# Substitutions in a nanobody against a MoaD/ThiS family protein

A tyrosine in a loop of the target, a MoaD/ThiS family protein from Sphingomonas, offers a binder both an aromatic face and a hydrogen-bonding hydroxyl. The binder here is a 126-residue nanobody. All structures and binding outcomes are computed predictions, not laboratory measurements.

Target: MKVRFYGRLGEMLGAEIDVDPPAGTDTVLKLREVLVQTYPDASTDLRQRSRACIADTMVSEDHKLLGTETIEFFPPLSGG

Starting binder: EVQLVESGGGLVQPGGSLRLSCAASGRTSSITAMAWFRQAPGQEREFVAGITADNIIKLYADSVRGRFTNSRDNSKNTLYLQMNSLRAEDTAVYYCAALTRRLSAYWWLPTAYDYWGQGTLVTVSS

Modelled complex:
Amino acid sequence: MKVRFYGRLGEMLGAEIDVDPPAGTDTVLKLREVLVQTYPDASTDLRQRSRACIADTMVSEDHKLLGTETIEFFPPLSGG
Amino acid sequence: EVQLVESGGGLVQPGGSLRLSCAASGRTSSITAMAWFRQAPGQEREFVAGITADNIIKLYADSVRGRFTNSRDNSKNTLYLQMNSLRAEDTAVYYCAALTRRLSAYWWLPTAYDYWGQGTLVTVSS
Repeated sequence: MKVRFYGRLGEMLGAEIDVDPPAGTDTVLKLREVLVQTYPDASTDLRQRSRACIADTMVSEDHKLLGTETIEFFPPLSGG
Repeated sequence: EVQLVESGGGLVQPGGSLRLSCAASGRTSSITAMAWFRQAPGQEREFVAGITADNIIKLYADSVRGRFTNSRDNSKNTLYLQMNSLRAEDTAVYYCAALTRRLSAYWWLPTAYDYWGQGTLVTVSS
């Protein structure tokens, strides 16, 4: 799946990465934790300062993932 | 220590394809990420593509996204770069690099990497 980062996360991690999530990574929360484990110095920005969107729709942490989506992480104040 | 040996460089026409390999040896279990960088004459090394050792995360420079594909052989610590739709501006010495520290932000910078190969020359010319 594709993961896009905006704002500070984009500066830190790059604007777009490709992720092949481990088996059992079937929610937004679990994907966020995979990213935190990979980039521990971005944990605050990932957990506390980003909102997840899929297909232009803000999604909850419990939102289920198929593993083929494009997910975007926006800073909390930059939505329109 | 980790040792990296690149291969697969050569002369290719614009629009052509080439596959680079990087064989890692030594303490390869300590590798957390591998990457390709390139350097054209008179320029600094630039990031091309990176991959985490577990193959979960891949990053590409915007200039190569959609044309180049990074992959690793799971049974060997060999990194591949498949380069398609090659252009004259892709002409450079291509370097393989390995990171043995914990992965961090800005892992696309050359200063993040501990070990480097000698490079393999790719020339795209008619």

Numbering is sequential along each chain, without an antibody scheme. In the starting model, the binder's CDR2 loop pairs with a target strand at Asp18 and Asp20, while CDR3 reaches target Met12, Tyr39, Pro40 and Asp41. Each mutant is made from, and compared with, the best design so far, called the working design.

## p.Ile57Val

Would you expect p.Ile57Val to help the binder engage the target?

Result: Yes, it is predicted to help. In CDR2, Ile57 packs against target Ile17, Thr38 and Tyr39. Valine, one carbon shorter, keeps the first two contacts. The smaller branched side chain may fit more comfortably, though the contacts alone do not explain the gain. Val57 is carried forward.

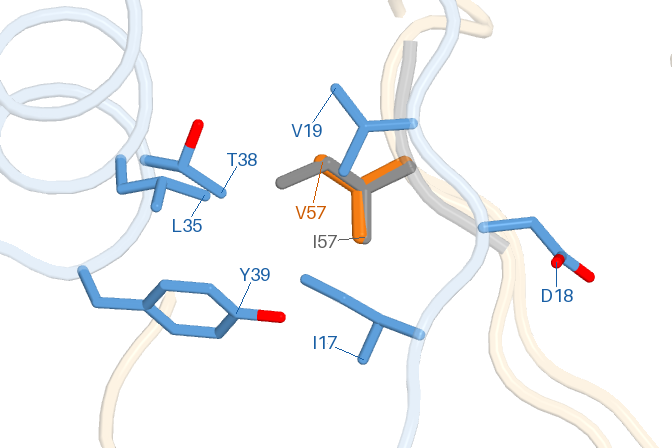
Close-up of p.Ile57Val with the old side chain in gray, the new one in orange, and target residues, including Ile17, Thr38 and Tyr39, in blue. Only one of the repeated predictions is pictured each time, with dashes for its possible hydrogen bonds; the text follows the consensus of the predictions, so the two can differ.

## p.Ile56Leu + p.Leu59Phe

Does p.Ile56Leu + p.Leu59Phe impair binding?

Result: Yes, predicted binding is severely impaired. In the working design's CDR2, Ile56 makes a backbone hydrogen bond with target Asp20 and rests on Pro22, while Leu59 lies against target Ile17. The mutant cannot be placed reliably. Altered branching or added bulk could disturb the strand pairing.

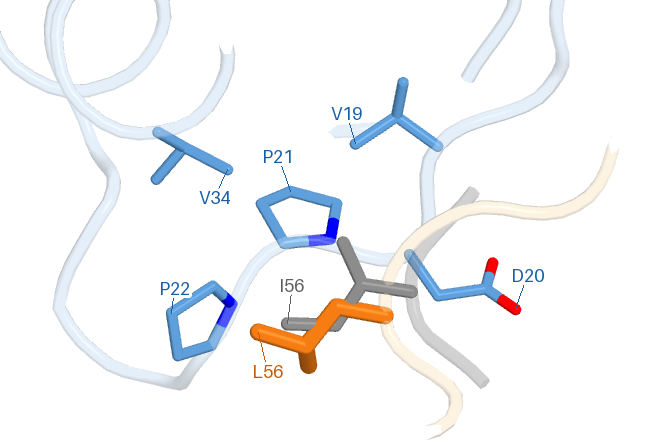
Position 56 in p.Ile56Leu, beside target Asp20 and Pro22.

## p.Arg102Gln + p.Trp108Tyr

Is p.Arg102Gln + p.Trp108Tyr affinity-enhancing, affinity-reducing or neutral?

Result: Affinity-enhancing, by prediction. In CDR3, Gln102 keeps arginine's contact with target Pro40. Trp108 only grazes target residues 11 to 14, whereas Tyr108 hydrogen-bonds to the backbone of Glu11. The starting model's bond from binder Ala105's backbone to target Asp41 also reappears. Tyrosine's hydroxyl is a plausible contributor, but neither substitution is tested alone. Both are carried forward.

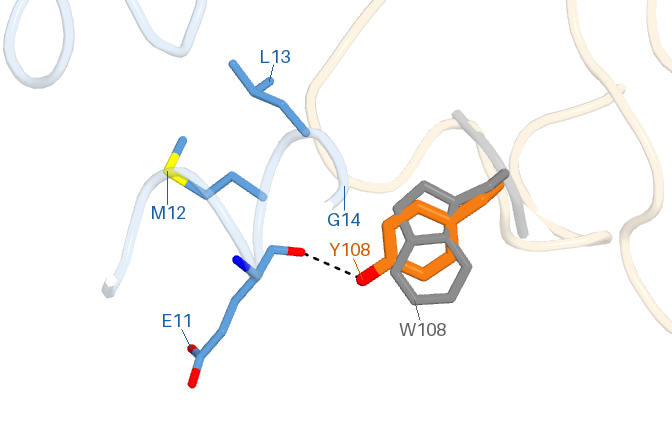
The p.Trp108Tyr substitution next to target Glu11, Met12, Leu13 and Gly14.

## p.Leu109Arg

Should p.Leu109Arg help the binder engage the target?

Result: No, predicted engagement seems unaffected. Neither side chain makes lasting contact with the target from this CDR3 position, which probably explains why the added charge matters little. Leu109 stays.

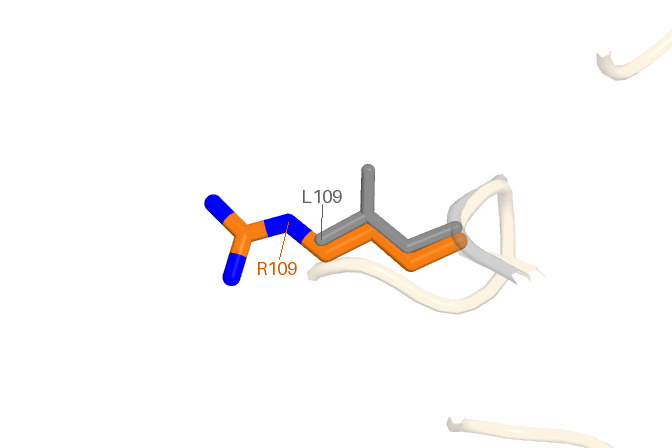
Close-up of p.Leu109Arg, with no target residue near enough to draw.

## p.Ile56Val + p.Tyr108Gln

Does p.Ile56Val + p.Tyr108Gln weaken binding?

Result: Yes, modelled binding is weaker. Val56 preserves the contacts with target Asp20 and Pro22. Gln108, however, loses the hydrogen bond to target Glu11 and only brushes that helix, and binder Tyr106 loses its backbone bond with target Met12. These losses point toward position 108 without isolating it.

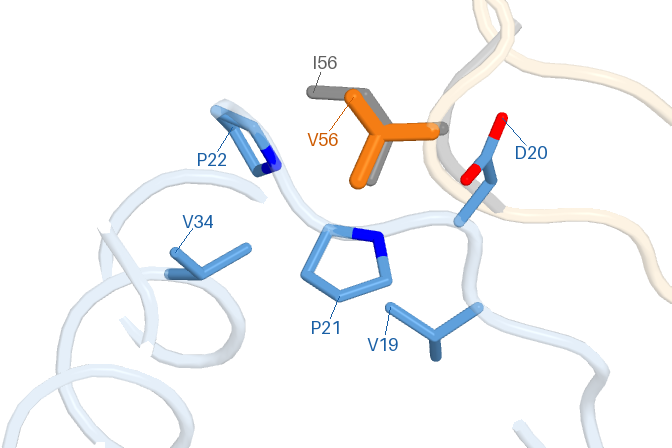
The p.Ile56Val substitution near target Val19, Asp20 and Pro22.

## p.Leu103Lys + p.Tyr108Ser

How would you classify the effect of p.Leu103Lys + p.Tyr108Ser on affinity?

Result: Predicted to be affinity-reducing. Leu103 in CDR3 packs against target Thr38 and Tyr39, but lysine keeps only Thr38. Ser108 has no stable target contact, presumably because its hydroxyl cannot reach target Glu11 as tyrosine's does. Either loss could account for the decline.

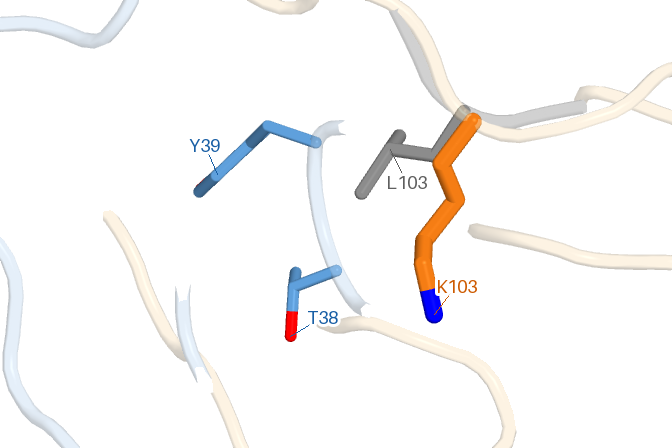
Close-up of p.Leu103Lys with target Thr38 and Tyr39.

## p.Asp114Asn

Would you expect p.Asp114Asn to improve engagement?

Result: No, computed engagement is about the same. This substitution removes a negative charge from CDR3, but neither residue touches the target consistently. Asp114 stays.

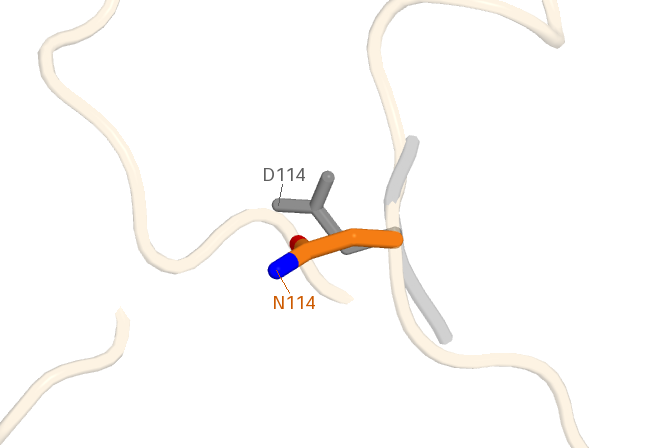
Close-up of p.Asp114Asn, with no target residue within drawing range.

## p.Leu103Phe + p.Ser104Asn

Is binding impaired by p.Leu103Phe + p.Ser104Asn?

Result: Yes, severely, according to the prediction. Leu103 normally lies against target Thr38 and Tyr39, with Ser104 just skimming target Tyr39 and Asp41. The mutant has no dependable binding pose. Enlarging two adjacent residues may crowd this part of CDR3.

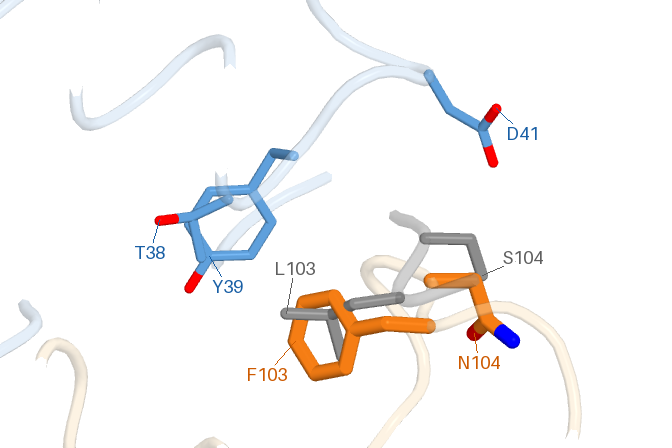
The p.Leu103Phe + p.Ser104Asn pair beside target Thr38, Tyr39 and Asp41.

## p.Lys58Ala + p.Leu103Ile

Does p.Lys58Ala + p.Leu103Ile enhance affinity, reduce it or leave it unchanged?

Result: It greatly reduces predicted affinity. Lys58 in CDR2 pairs with target Asp18 through the backbone, and Leu103 meets target Thr38 and Tyr39. The mutant's placement is uncertain. Alanine could still make a backbone bond, but it removes a positive charge near an acidic strand, while isoleucine reshapes position 103. Their effects cannot be separated.

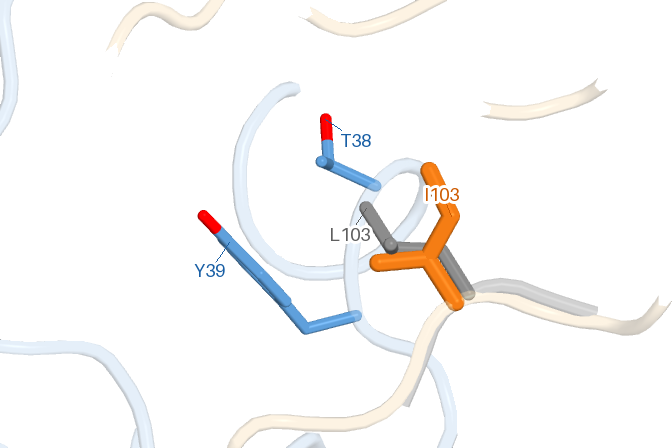
The p.Leu103Ile substitution laid onto the working design's pose, with target Thr38 and Tyr39.

## p.Gln102Arg + p.Tyr106Gly

Would p.Gln102Arg + p.Tyr106Gly help the binder engage the target?

Result: No, it is predicted to hinder engagement greatly. Arg102 keeps the contact with target Pro40 and adds a salt bridge to Asp41. Gly106 retains the backbone bond with target Met12 but loses tyrosine's packing against Glu11 and Met12. Hydrogen bonds from binder Ala105 to target Asp41 and from binder Trp107 to target Tyr39 also disappear. Replacing a ring with flexible glycine may loosen CDR3 more than a salt bridge can offset.

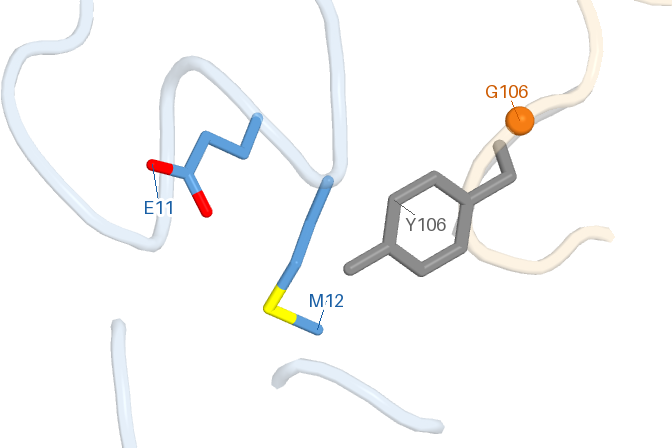
Close-up of p.Tyr106Gly with target Glu11 and Met12.

## p.Leu103Ser + p.Tyr106Asn

Does p.Leu103Ser + p.Tyr106Asn impair binding?

Result: Yes, modelled binding is much poorer. Smaller polar residues replace the leucine against target Thr38 and Tyr39 and the ring against target Glu11 and Met12. No convincing pose emerges, plausibly because CDR3 gives up nonpolar surface at two sites at once.

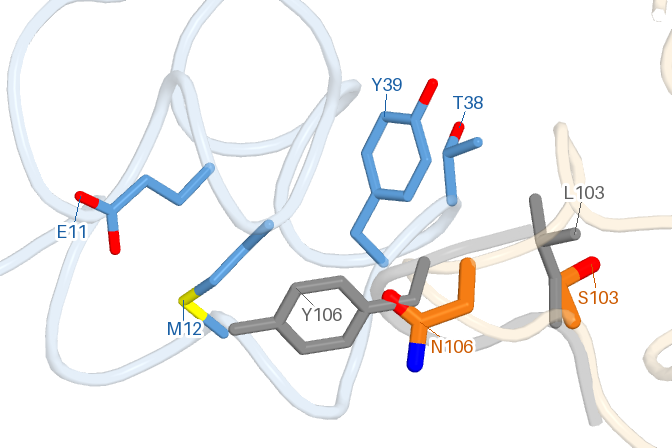
The p.Leu103Ser + p.Tyr106Asn pair with target Glu11, Met12, Thr38 and Tyr39.

## p.Gln102Asn + p.Ala105Asp

Would you class p.Gln102Asn + p.Ala105Asp as affinity-enhancing, affinity-reducing or neutral?

Result: Strongly affinity-reducing in the model. The shorter Asn102 loses contact with target Pro40. Asp105 still touches target Met12, but it loses alanine's backbone bond to target Asp41 and brings a negative charge close to that acid. Repulsion and lost packing may both contribute.

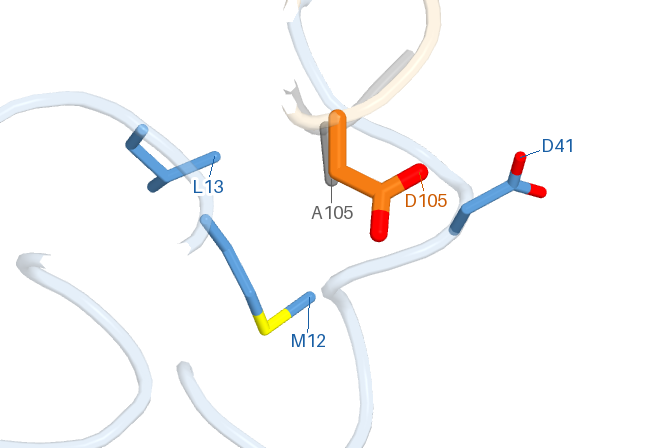
The p.Ala105Asp substitution among target Met12, Leu13 and Asp41.

## p.Leu103Trp + p.Tyr108Trp

Would you expect p.Leu103Trp + p.Tyr108Trp to aid engagement?

Result: No, predicted engagement is far worse. Trp103 touches target Thr38 but loses Tyr39. Trp108 trades the hydrogen bond to target Glu11 for packing against Met12 and Leu13.

Elsewhere, binder Arg65 gains a salt bridge to target Asp18, and binder Trp107 meets target Leu13. However, Trp107 loses its hydrogen bond to target Tyr39, binder Ala105 loses its bond to target Asp41, and binder Tyr106 leaves target Glu11. The bulky rings appear to shift CDR3 into a poorer fit.

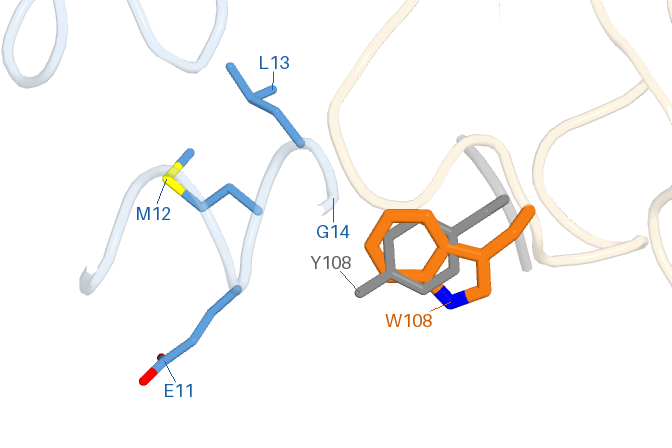
Close-up of p.Tyr108Trp beside target Glu11, Met12 and Leu13.

## p.Leu103Val + p.Thr111Glu

Does p.Leu103Val + p.Thr111Glu impair binding?

Result: No, it improves predicted binding. Val103 gives up leucine's contact with target Thr38 but keeps Tyr39. Position 111 in CDR3 has no persistent target contact as either threonine or glutamate. Compact valine may sit better against the ring, but the contacts do not establish a cause. Both substitutions enter the working design.

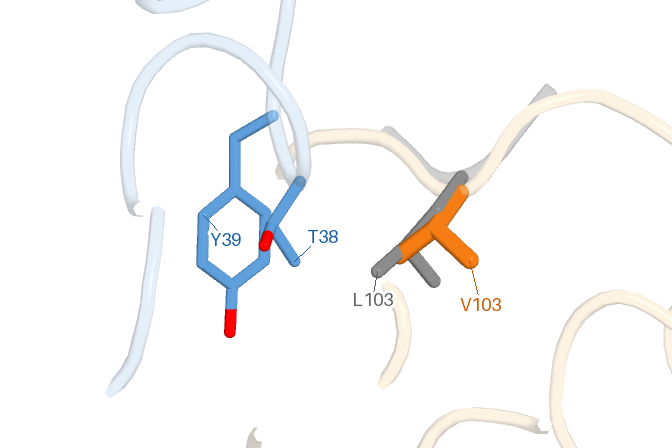
The p.Leu103Val substitution next to target Thr38 and Tyr39.

## p.Ile56Tyr

Is p.Ile56Tyr affinity-enhancing, affinity-reducing or neutral?

Result: Affinity-reducing, as computed. Tyrosine keeps the backbone bond with target Asp20 and extends the packing from Pro22 to Asp20 and Pro21. The added contacts do not explain the decline, though isoleucine's shape may suit this strand edge better.

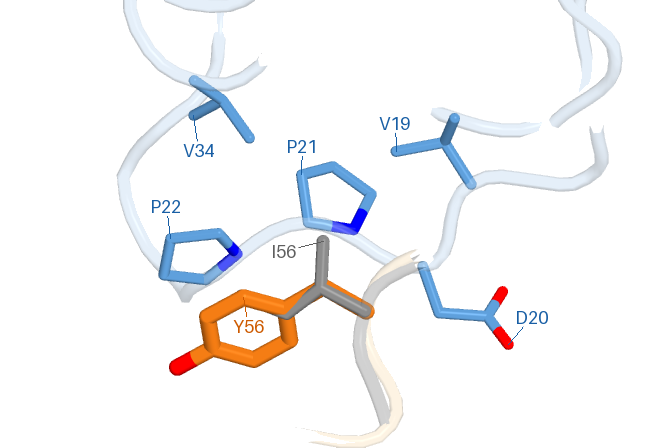
Close-up of p.Ile56Tyr with target Asp20, Pro21 and Pro22.

## p.Lys58Glu + p.Ser104Gln

Should p.Lys58Glu + p.Ser104Gln help the binder engage the target?

Result: No, it is expected to hinder engagement severely. The mutant has no reliable pose. Glu58 reverses the charge of the residue that pairs with target Asp18, which could cause repulsion. Gln104 adds bulk where serine lightly touches target Tyr39 and Asp41. Either may be responsible.

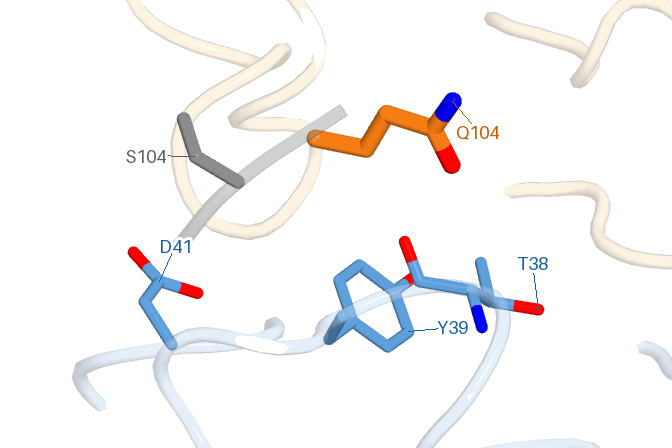
The p.Ser104Gln substitution laid onto the working design's pose, near target Tyr39 and Asp41.

## p.Gln102Arg + p.Val103Leu

Does p.Gln102Arg + p.Val103Leu weaken binding?

Result: Yes, predicted binding is weaker. Both positions revert to their starting residues. Arg102 keeps the contact with target Pro40, and Leu103 touches target Thr38 again as well as Tyr39. The contacts offer no clear cause, but the comparison favors Gln102 and Val103 as a pair.

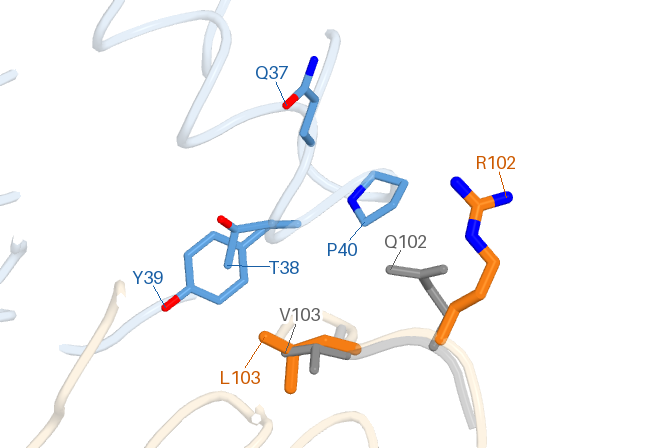
The p.Gln102Arg + p.Val103Leu pair beside target Thr38, Tyr39 and Pro40.

## p.Ala105Ile

How would you classify the effect of p.Ala105Ile on affinity?

Result: Predicted to be affinity-reducing. Isoleucine packs against target Met12 and Asp41 but loses alanine's backbone hydrogen bond to Asp41. Aspartate at this position loses the same bond, suggesting that a small side chain lets the backbone approach closely.

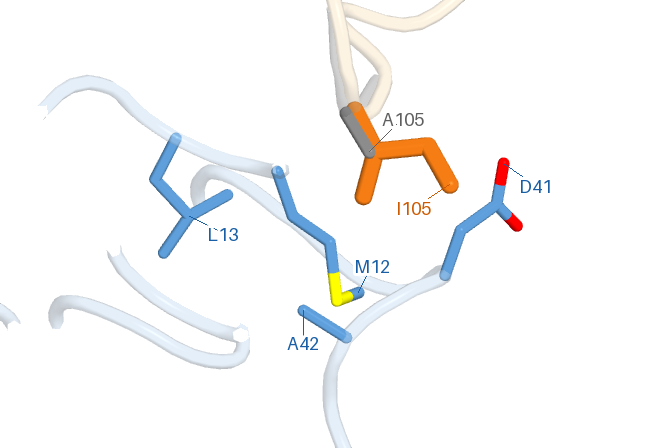
Close-up of p.Ala105Ile with target Met12 and Asp41.

## p.Ile56Ala + p.Leu59Tyr

Would you expect p.Ile56Ala + p.Leu59Tyr to improve engagement?

Result: No, modelled engagement is far poorer. The mutant cannot be positioned with confidence. Alanine trims the side chain resting on target Pro22, while tyrosine puts a ring where leucine meets target Ile17. Both mutants with an aromatic residue at 59 lose a reliable pose, but both also alter position 56.

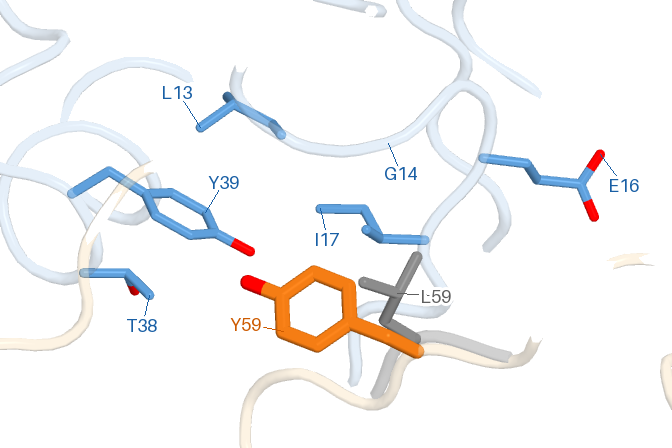
The p.Leu59Tyr substitution laid onto the working design's pose, near target Glu16, Ile17 and Tyr39.

## The resulting design

The best design carries p.Ile57Val + p.Arg102Gln + p.Leu103Val + p.Trp108Tyr + p.Thr111Glu. Its predicted binding is far better than the starting binder's, and its interface is modelled with confidence.

Final binder: EVQLVESGGGLVQPGGSLRLSCAASGRTSSITAMAWFRQAPGQEREFVAGITADNIVKLYADSVRGRFTNSRDNSKNTLYLQMNSLRAEDTAVYYCAALTRQVSAYWYLPEAYDYWGQGTLVTVSS

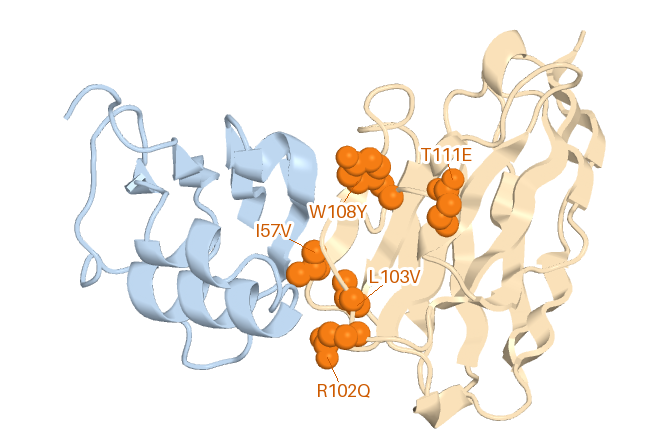
The whole final complex, with the target in pale blue, the binder in pale orange and side chains that differ from the start as orange spheres.

## What this target wants from a binder

Along the target's strand, the predictions favor backbone pairing from binder Ile56 and Lys58 to target Asp20 and Asp18. Aliphatic side chains supply the packing: Ile56 on target Pro22, Val57 on target Ile17 and Thr38, and Leu59 on target Ile17. Framework Arg65 adds a salt bridge and a hydrogen bond to target Glu16.

In CDR3, they favor Gln102 reaching target Pro40, compact Val103 against target Tyr39, and small Ala105 beside target Met12 with its backbone bonded to Asp41. Three aromatic binder residues follow. Tyr106 covers target Glu11 and Met12, Trp107 packs against and hydrogen-bonds to target Tyr39, and Tyr108 bonds to the backbone of target Glu11.

The predictions disfavor tyrosine at binder position 56 and isoleucine at 105. Paired substitutions argue, less conclusively, against rings at 59 or 103, larger residues at 104, acids at 58 or 105, and removing the rings at 106 or 108. The substitutions tried away from the interface at 109 and 114 make little difference, and extra contacts alone do not ensure better predicted binding.